# Changing a minibinder for MJ0498, one residue at a time

The target is the uncharacterized protein MJ0498 from Methanocaldococcus jannaschii.

Target sequence: MMKKTKVIVLAENALTTPGKLVRYINTLNQPVIVKETCFGAYIEGEEELVDKLAQEIRNYERNRIFCKDRGYAIWDKRRCRAFRGGGPREGFHQLEAEQAVLDKIGLALDKIDKEGIKPMEEVLAKENELIKRETKIPVEEFKNIIEKVLGSKNEA

Starting binder sequence: GKEREELIRLLKKALIAIYNDDKYGAAETVAEIGTKLKDPEFAVDLFLTLYKYREEIKEAEKKQ

A model of the two together, with the target as the first chain:
């Protein structure tokens, strides 16, 4: 029997709250353990069930609920910041920063759902801004990685 | 080093998700990249770029 835990993270601009999310998950009456967190919830249960349930939970509030695998059980002291001194530490700060990014990603998903894919000219304008930002990944190297993986030289 | 390799791994993971039409998987992975870079605007730009490439991949597959 394989157990899996997923972290459910709400975007900060979500209308639902961790408490409402947990109540919703409980209405689904699935054999999983649910724990409310500051940013959403943990769910734990059979791997296939948890994977399927996470997909359903994402639909509770479109483009505002995100999931990631957690390699440890809900009550595993090695990864629970609460047992290390009364609260989250690095994990909490990472989730807080991630929420700020997820707010913007959720809005981008909304625009895609409503407007479809933007014209190529708009995408290229954003790409030029990336070049000017001098990111930690060199822009030319980033473009080369994208082209290799996407198979722009598809020979089949 | 290690941070560069991890970012490349995450980028490849996001590209695989895009190739498989897994938009939430791609979004979640790109958000992880943006968090590590502490650059939310880059994450959004990256996601839109990857999502556009998804449409190009689909068009190329239709022609063959």
């Amino acid at each position: 029997m394989m157990k899996k835990t997923k972290v459910i993270v709400l975007a900060e601009n979500a209308l639902t709250t961790p408490g409402k999310l947990v109540r919703y998950i409980n209405t689904l009456n699935q054999p999983v353990i649910v724990k409310e967190t500051c940013f959403g919830a943990y769910i734990e249960g059979e791997e296939e069930l948890v994977d399927k349930l996470a997909q359903e939970i994402r639909n509770y509030e479109r483009n505002r609920i995100f999931c990631k695998d957690r390699g440890y059980a809900i009550w595993d002291k090695r990864r629970c910041r609460a047992f290390r001194g009364g609260g989250p530490r690095e994990g909490f700060h990472q989730l807080e920063a991630e929420q700020a990014v997820l707010d913007k990603i959720g809005l981008a998903l909304d625009k895609i759902d409503k407007e479809g894919i933007k014209p190529m000219e708009e995408v290229l304008a954003k790409e030029n801004e990336l070049i000017k930002r001098e990111t930690k990944i060199p822009v030319e190297e980033f473009k080369n990685i994208i082209e290799k993986v996407l198979g722009s030289k598809n020979e089949a | 080093g290690k941070e560069r390799e991890e970012l490349i791994r995450l980028l490849k993971k996001a590209l695989i998700a895009i190739y498989n039409d897994d938009k939430y998987g791609a979004a979640e992975t790109v958000a992880e990249i943006g968090t590590k870079l502490k650059d939310p605007e880059f994450a959004v730009d990256l996601f839109l770029t990857l999502y556009k490439y998804r449409e190009e991949i689909k068009e190329a597959e239709k022609k063959q």

All structures and outcomes here are predicted by a model, and none has been checked by experiment.

## 1. R to E at position 4

What happens when R to E at position 4 reverses a charge in the binder's first helix? The mutant is about level with the start by the score, so the start remains the incumbent. R4 forms a salt bridge with target E141, whereas E4 has no steady partner. The binder shifts, losing contacts with target I137, F142 and I145 and gaining others at V149 and K153, which may compensate.

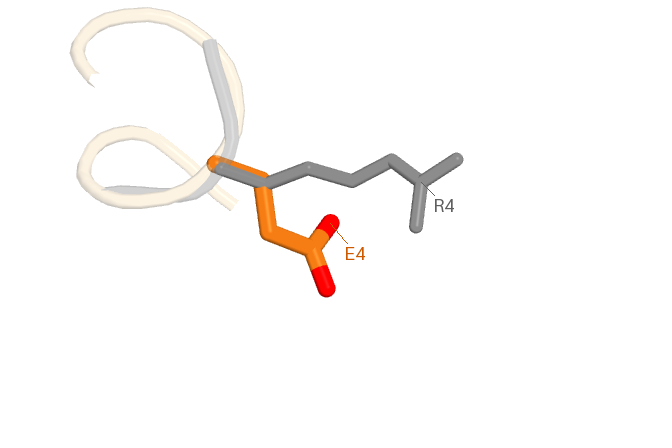
R to E at position 4, with the old binder overlaid on the new pose, the old side chain gray and the new orange; target residues, blue in close-ups, are too distant to appear. In every panel, a dashed line is a polar contact in that particular model; some don't hold up in repeat predictions, and the text doesn't count them.

## 2. T to N at position 35

How does the second helix take T to N at position 35? This mutant is inferior by the score and is dropped. T35 rests against target E98, but with the more polar asparagine the binder cannot be placed reliably, leaving no new contacts to interpret.

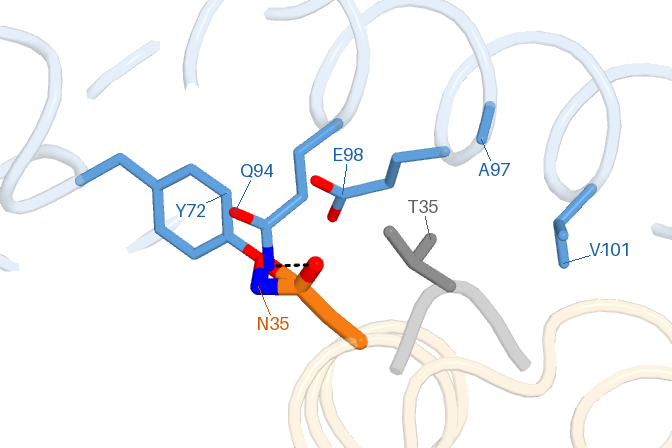
T to N at position 35, with target Q94, A97, E98 and V101.

## 3. L to A at position 15

What does trimming a first-helix side chain, L to A at position 15, do? By the score it makes little difference, and the incumbent stays. L15 lies against target I146 and V149, while alanine keeps only V149. New contacts elsewhere, including those of binder T49 and Y53 with target E127, may offset the lost hydrophobic surface.

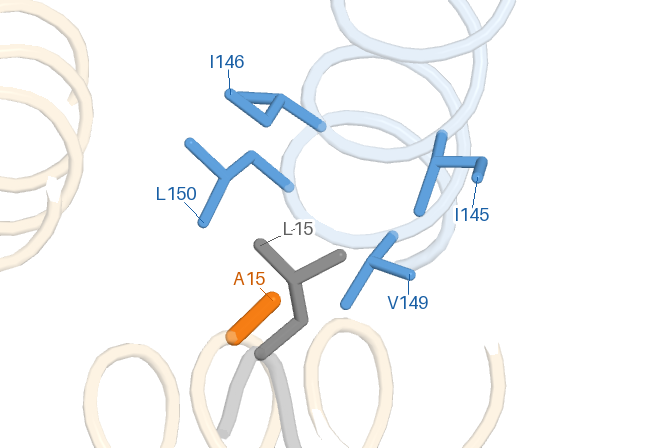
L to A at position 15, with target I145, I146, V149 and L150.

## 4. T to I at position 35

And what of T to I at position 35, which keeps threonine's branching but removes its hydroxyl? The result is inferior by the score, so T35 stays. Its contact with target E98 gives way to an uncertain binding arrangement. Since polar and hydrophobic replacements both lose, threonine's small size may be what suits this spot.

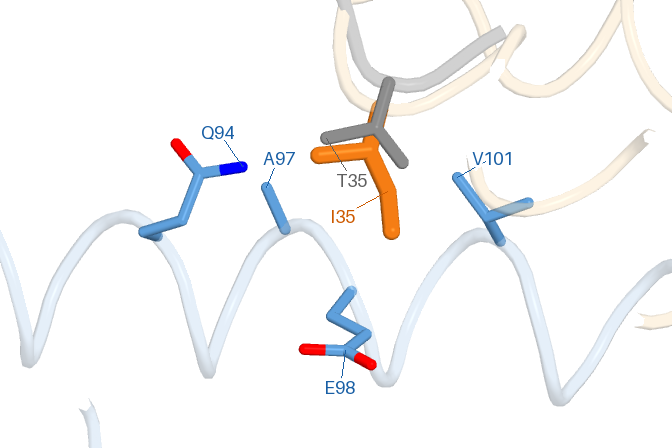
T to I at position 35, with target Q94, A97, E98 and V101.

## 5. A to F at position 27

What follows when A to F at position 27 adds a ring to the second helix? The mutant is far inferior by the score and is discarded. A27 only grazes target I105 and L109, and with phenylalanine no dependable pose emerges. The light contact may mark a gap too narrow for a ring.

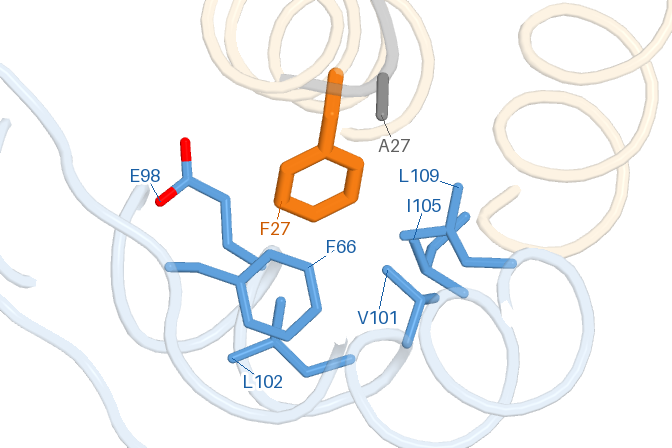
A to F at position 27, with target F66, L102, I105 and L109.

## 6. E to V at position 28

Next door, how does removing a charge with E to V at position 28 play out? Mutant and incumbent are roughly tied by the score, and E28 is retained. The glutamate forms a salt bridge with target R58, lies against F66 and C67, and hydrogen bonds to the C67 backbone. Valine trades all this for contact with target K68 as the binder shifts. The contacts do not readily explain why that costs so little.

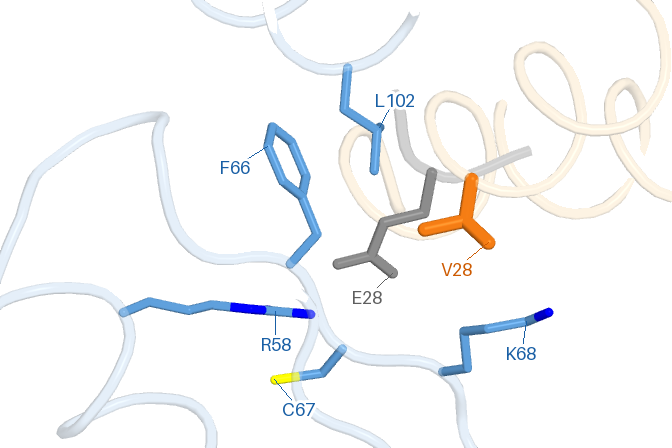
E to V at position 28, with target R58, F66, C67 and K68.

## 7. L to F at position 50

How does the third helix respond to L to F at position 50? It gives a mutant inferior by the score, and the incumbent stands. L50 sits against target I146, while the mutant has no trustworthy placement. A rigid ring may fit this hydrophobic surface less easily than leucine.

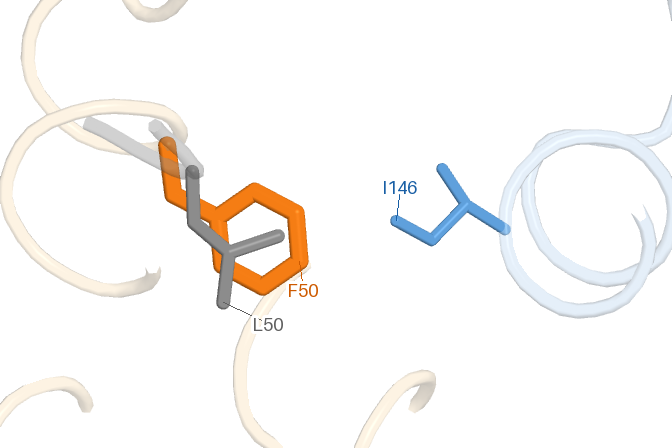
L to F at position 50, with target I146.

## 8. A to I at position 27

What about a branched aliphatic side chain, from A to I at position 27? By the score this is far inferior, and alanine stays. Its faint contacts with target I105 and L109 are again replaced by an unreliable pose. Two differently shaped hydrophobic residues fare badly here, which suggests that bulk is the problem.

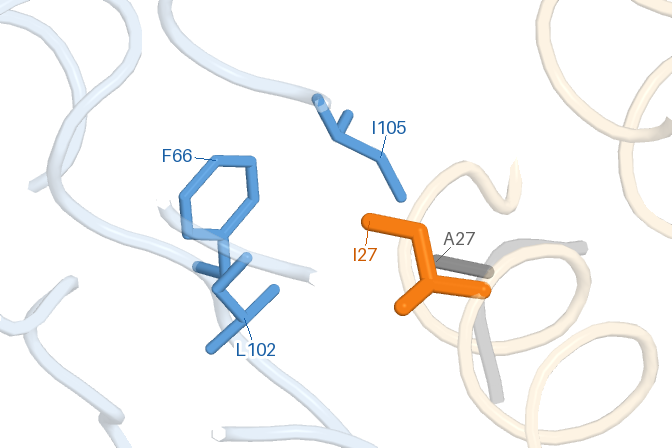
A to I at position 27, with the old binder overlaid on the new pose beside target F66, L102 and I105.

## 9. E to I at position 61

What comes of E to I at position 61, near the end of the third helix? The mutant is superior by the score and becomes the incumbent. E61 has no lasting target contact, whereas I61 settles against target L150, plausibly extending the hydrophobic interface. Elsewhere, binder A27, P40 and F47 gain contacts while L15, Y53 and E55 each lose ground, so the benefit may not be purely local.

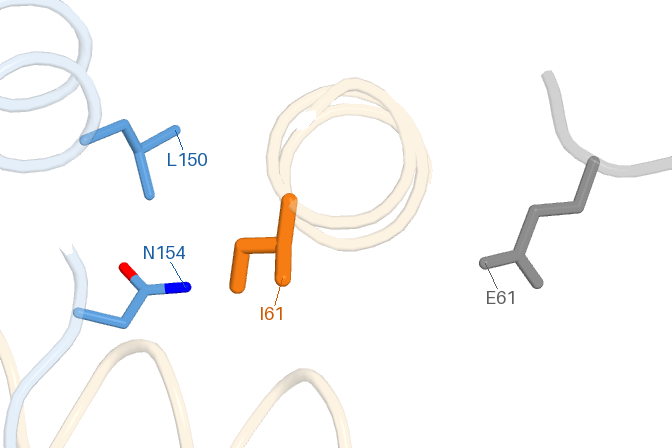
E to I at position 61, with the old binder overlaid on the new pose beside target L150 and N154.

## 10. L to F at position 50, alongside I61

With I61 in place, how does L to F at position 50 fare? It is inferior by the score, and leucine is kept. L50 only brushes target F142 and I146, while F50 presses against both. The binder also shifts, bringing its first helix to target S152 and E155. The added contacts do not explain the loss, though both tests of this change are consistent with a ring that disturbs the binder's seating.

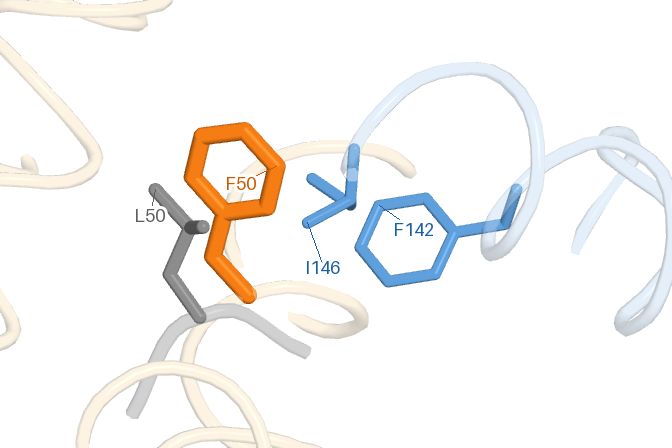
L to F at position 50, with target F142 and I146.

## 11. E to D at position 28

What if E to D at position 28 shortens the side chain but keeps its charge? This mutant is superior by the score, and D28 is carried forward with I61. Aspartate preserves the salt bridge to target R58, the packing against F66 and C67, and the hydrogen bond to the C67 backbone. The pose shifts, and binder Y24 loses its hydrogen bond to target N63. A shorter acid may hold the same partners with less flexibility, but the contacts alone do not account for the gain.

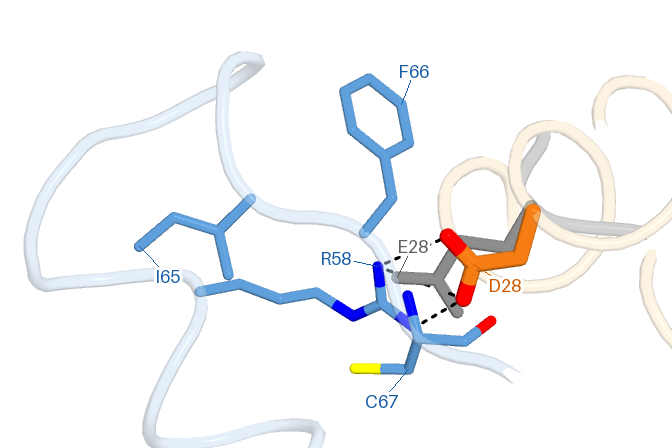
E to D at position 28, with target R58, I65, F66 and C67.

## 12. Y to L at position 51

Where does Y to L at position 51, in the third helix, leave the design? It is superior by the score, making this mutant the incumbent. Y51 leans on target I112, whereas L51 only skims I112 and I117. Binder R54 gains contact with target I117, and binder A27 loses its packing against target L109. Perhaps the smaller, still hydrophobic side chain lets the helix sit more comfortably.

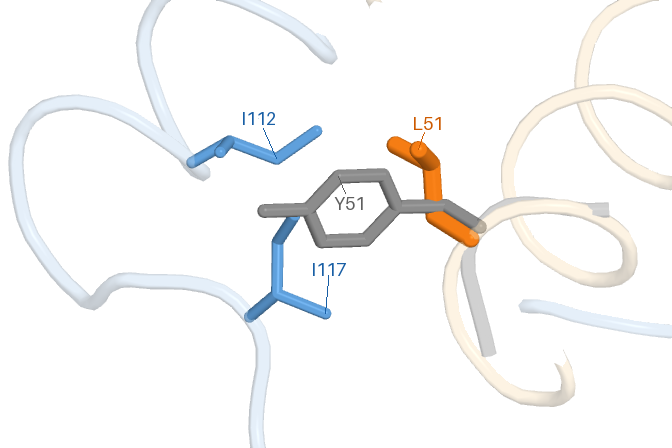
Y to L at position 51, with target I112 and I117.

## 13. E to F at position 56

Further along that helix, what is the effect of E to F at position 56? The mutant is slightly superior by the score, and the change is kept. E56 scarcely reaches target M120, while F56 lies against target K143, I146 and E147. The ring probably suits both the isoleucine and the nonpolar stems of its charged neighbors. Binder K52 and R54 also gain hydrogen bonds to the target backbone, at M120 and I117 respectively.

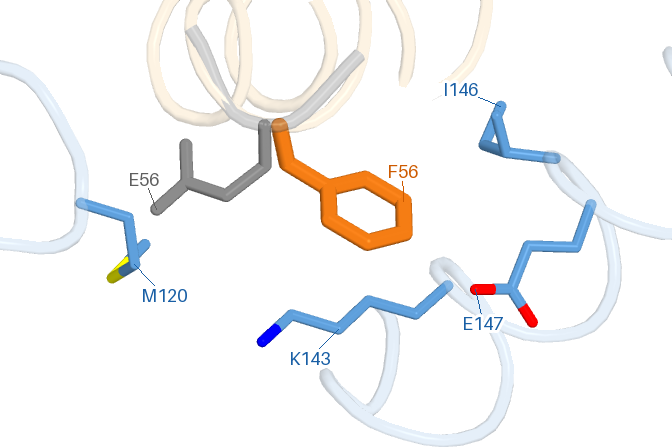
E to F at position 56, with target M120, K143, I146 and E147.

## 14. K to L at position 52

How does K to L at position 52, also in the third helix, compare? It is about equal by the score, so the incumbent keeps K52. Lysine contacts target I117 and M120 and shares a backbone hydrogen bond with M120. Leucine contacts target M120 and V123, but that bond disappears, as does the one from binder R54 to target I117. New packing and lost hydrogen bonds may roughly cancel.

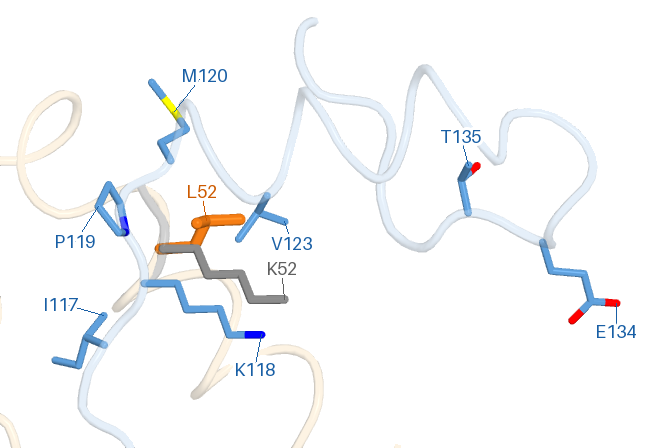
K to L at position 52, with target I117, M120 and V123.

## 15. T to N at position 49

What does T to N at position 49 do, a helical turn away? The mutant is inferior by the score and is set aside. Both side chains contact target F142, though the polar amide may suit that ring less well. Elsewhere, binder K13 loses its salt bridge to target D69, and binder E41 approaches the like charge of target E134; either could contribute.

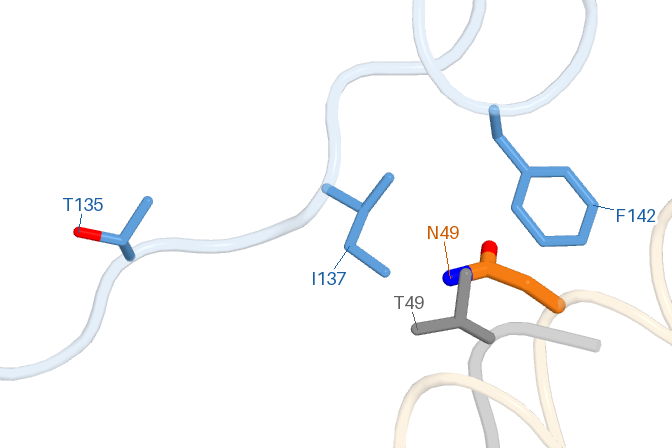
T to N at position 49, with target T135, I137 and F142.

## What does this target want?

The best design is mutant 13, which is far superior to the start by the score and has a confidently predicted interface. It combines E to D at position 28, Y to L at position 51, E to F at position 56 and E to I at position 61.

Final binder sequence: GKEREELIRLLKKALIAIYNDDKYGAADTVAEIGTKLKDPEFAVDLFLTLLKYREFIKEAIKKQ

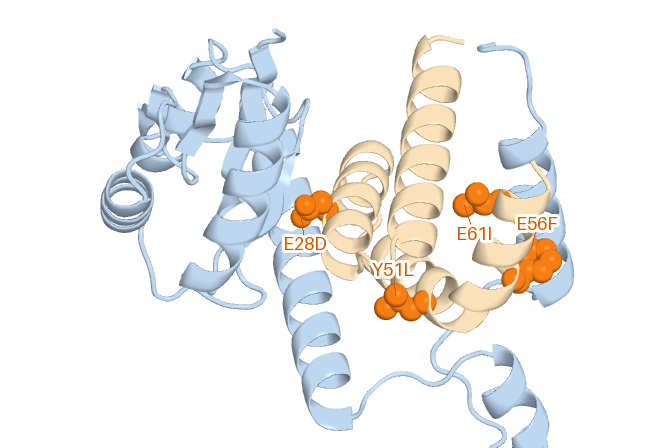
The final complex, with the target pale blue, the binder pale orange and side chains that differ from the start as orange spheres.

The predictions favor a largely hydrophobic face on the binder's third helix. F47 meets target I105, L109 and I112, while L48 and L51 meet target I117, and T49, L50 and Y53 gather around target F142. Leucine is preferred to tyrosine at position 51. Nonpolar side chains are favored over glutamate at position 61, against target L150, and more modestly at 56, against target I146. The binder's L11 and L15 add packing around target V149, although alanine is tolerated at 15.

Around this face, modelled salt bridges join binder K13, K23, D28 and E41 to target D69, D113, R58 and K104, respectively. Of these binder positions only 28 is varied, and there the short acid does best.

The predictions argue most strongly against bulk at binder position 27, where alanine is favored. They also disfavor phenylalanine at 50, asparagine or isoleucine in place of T35, and asparagine in place of T49. A light contact need not mean room to fill: fuller packing at position 50 is inferior by the score, while a smaller side chain at 51 is superior.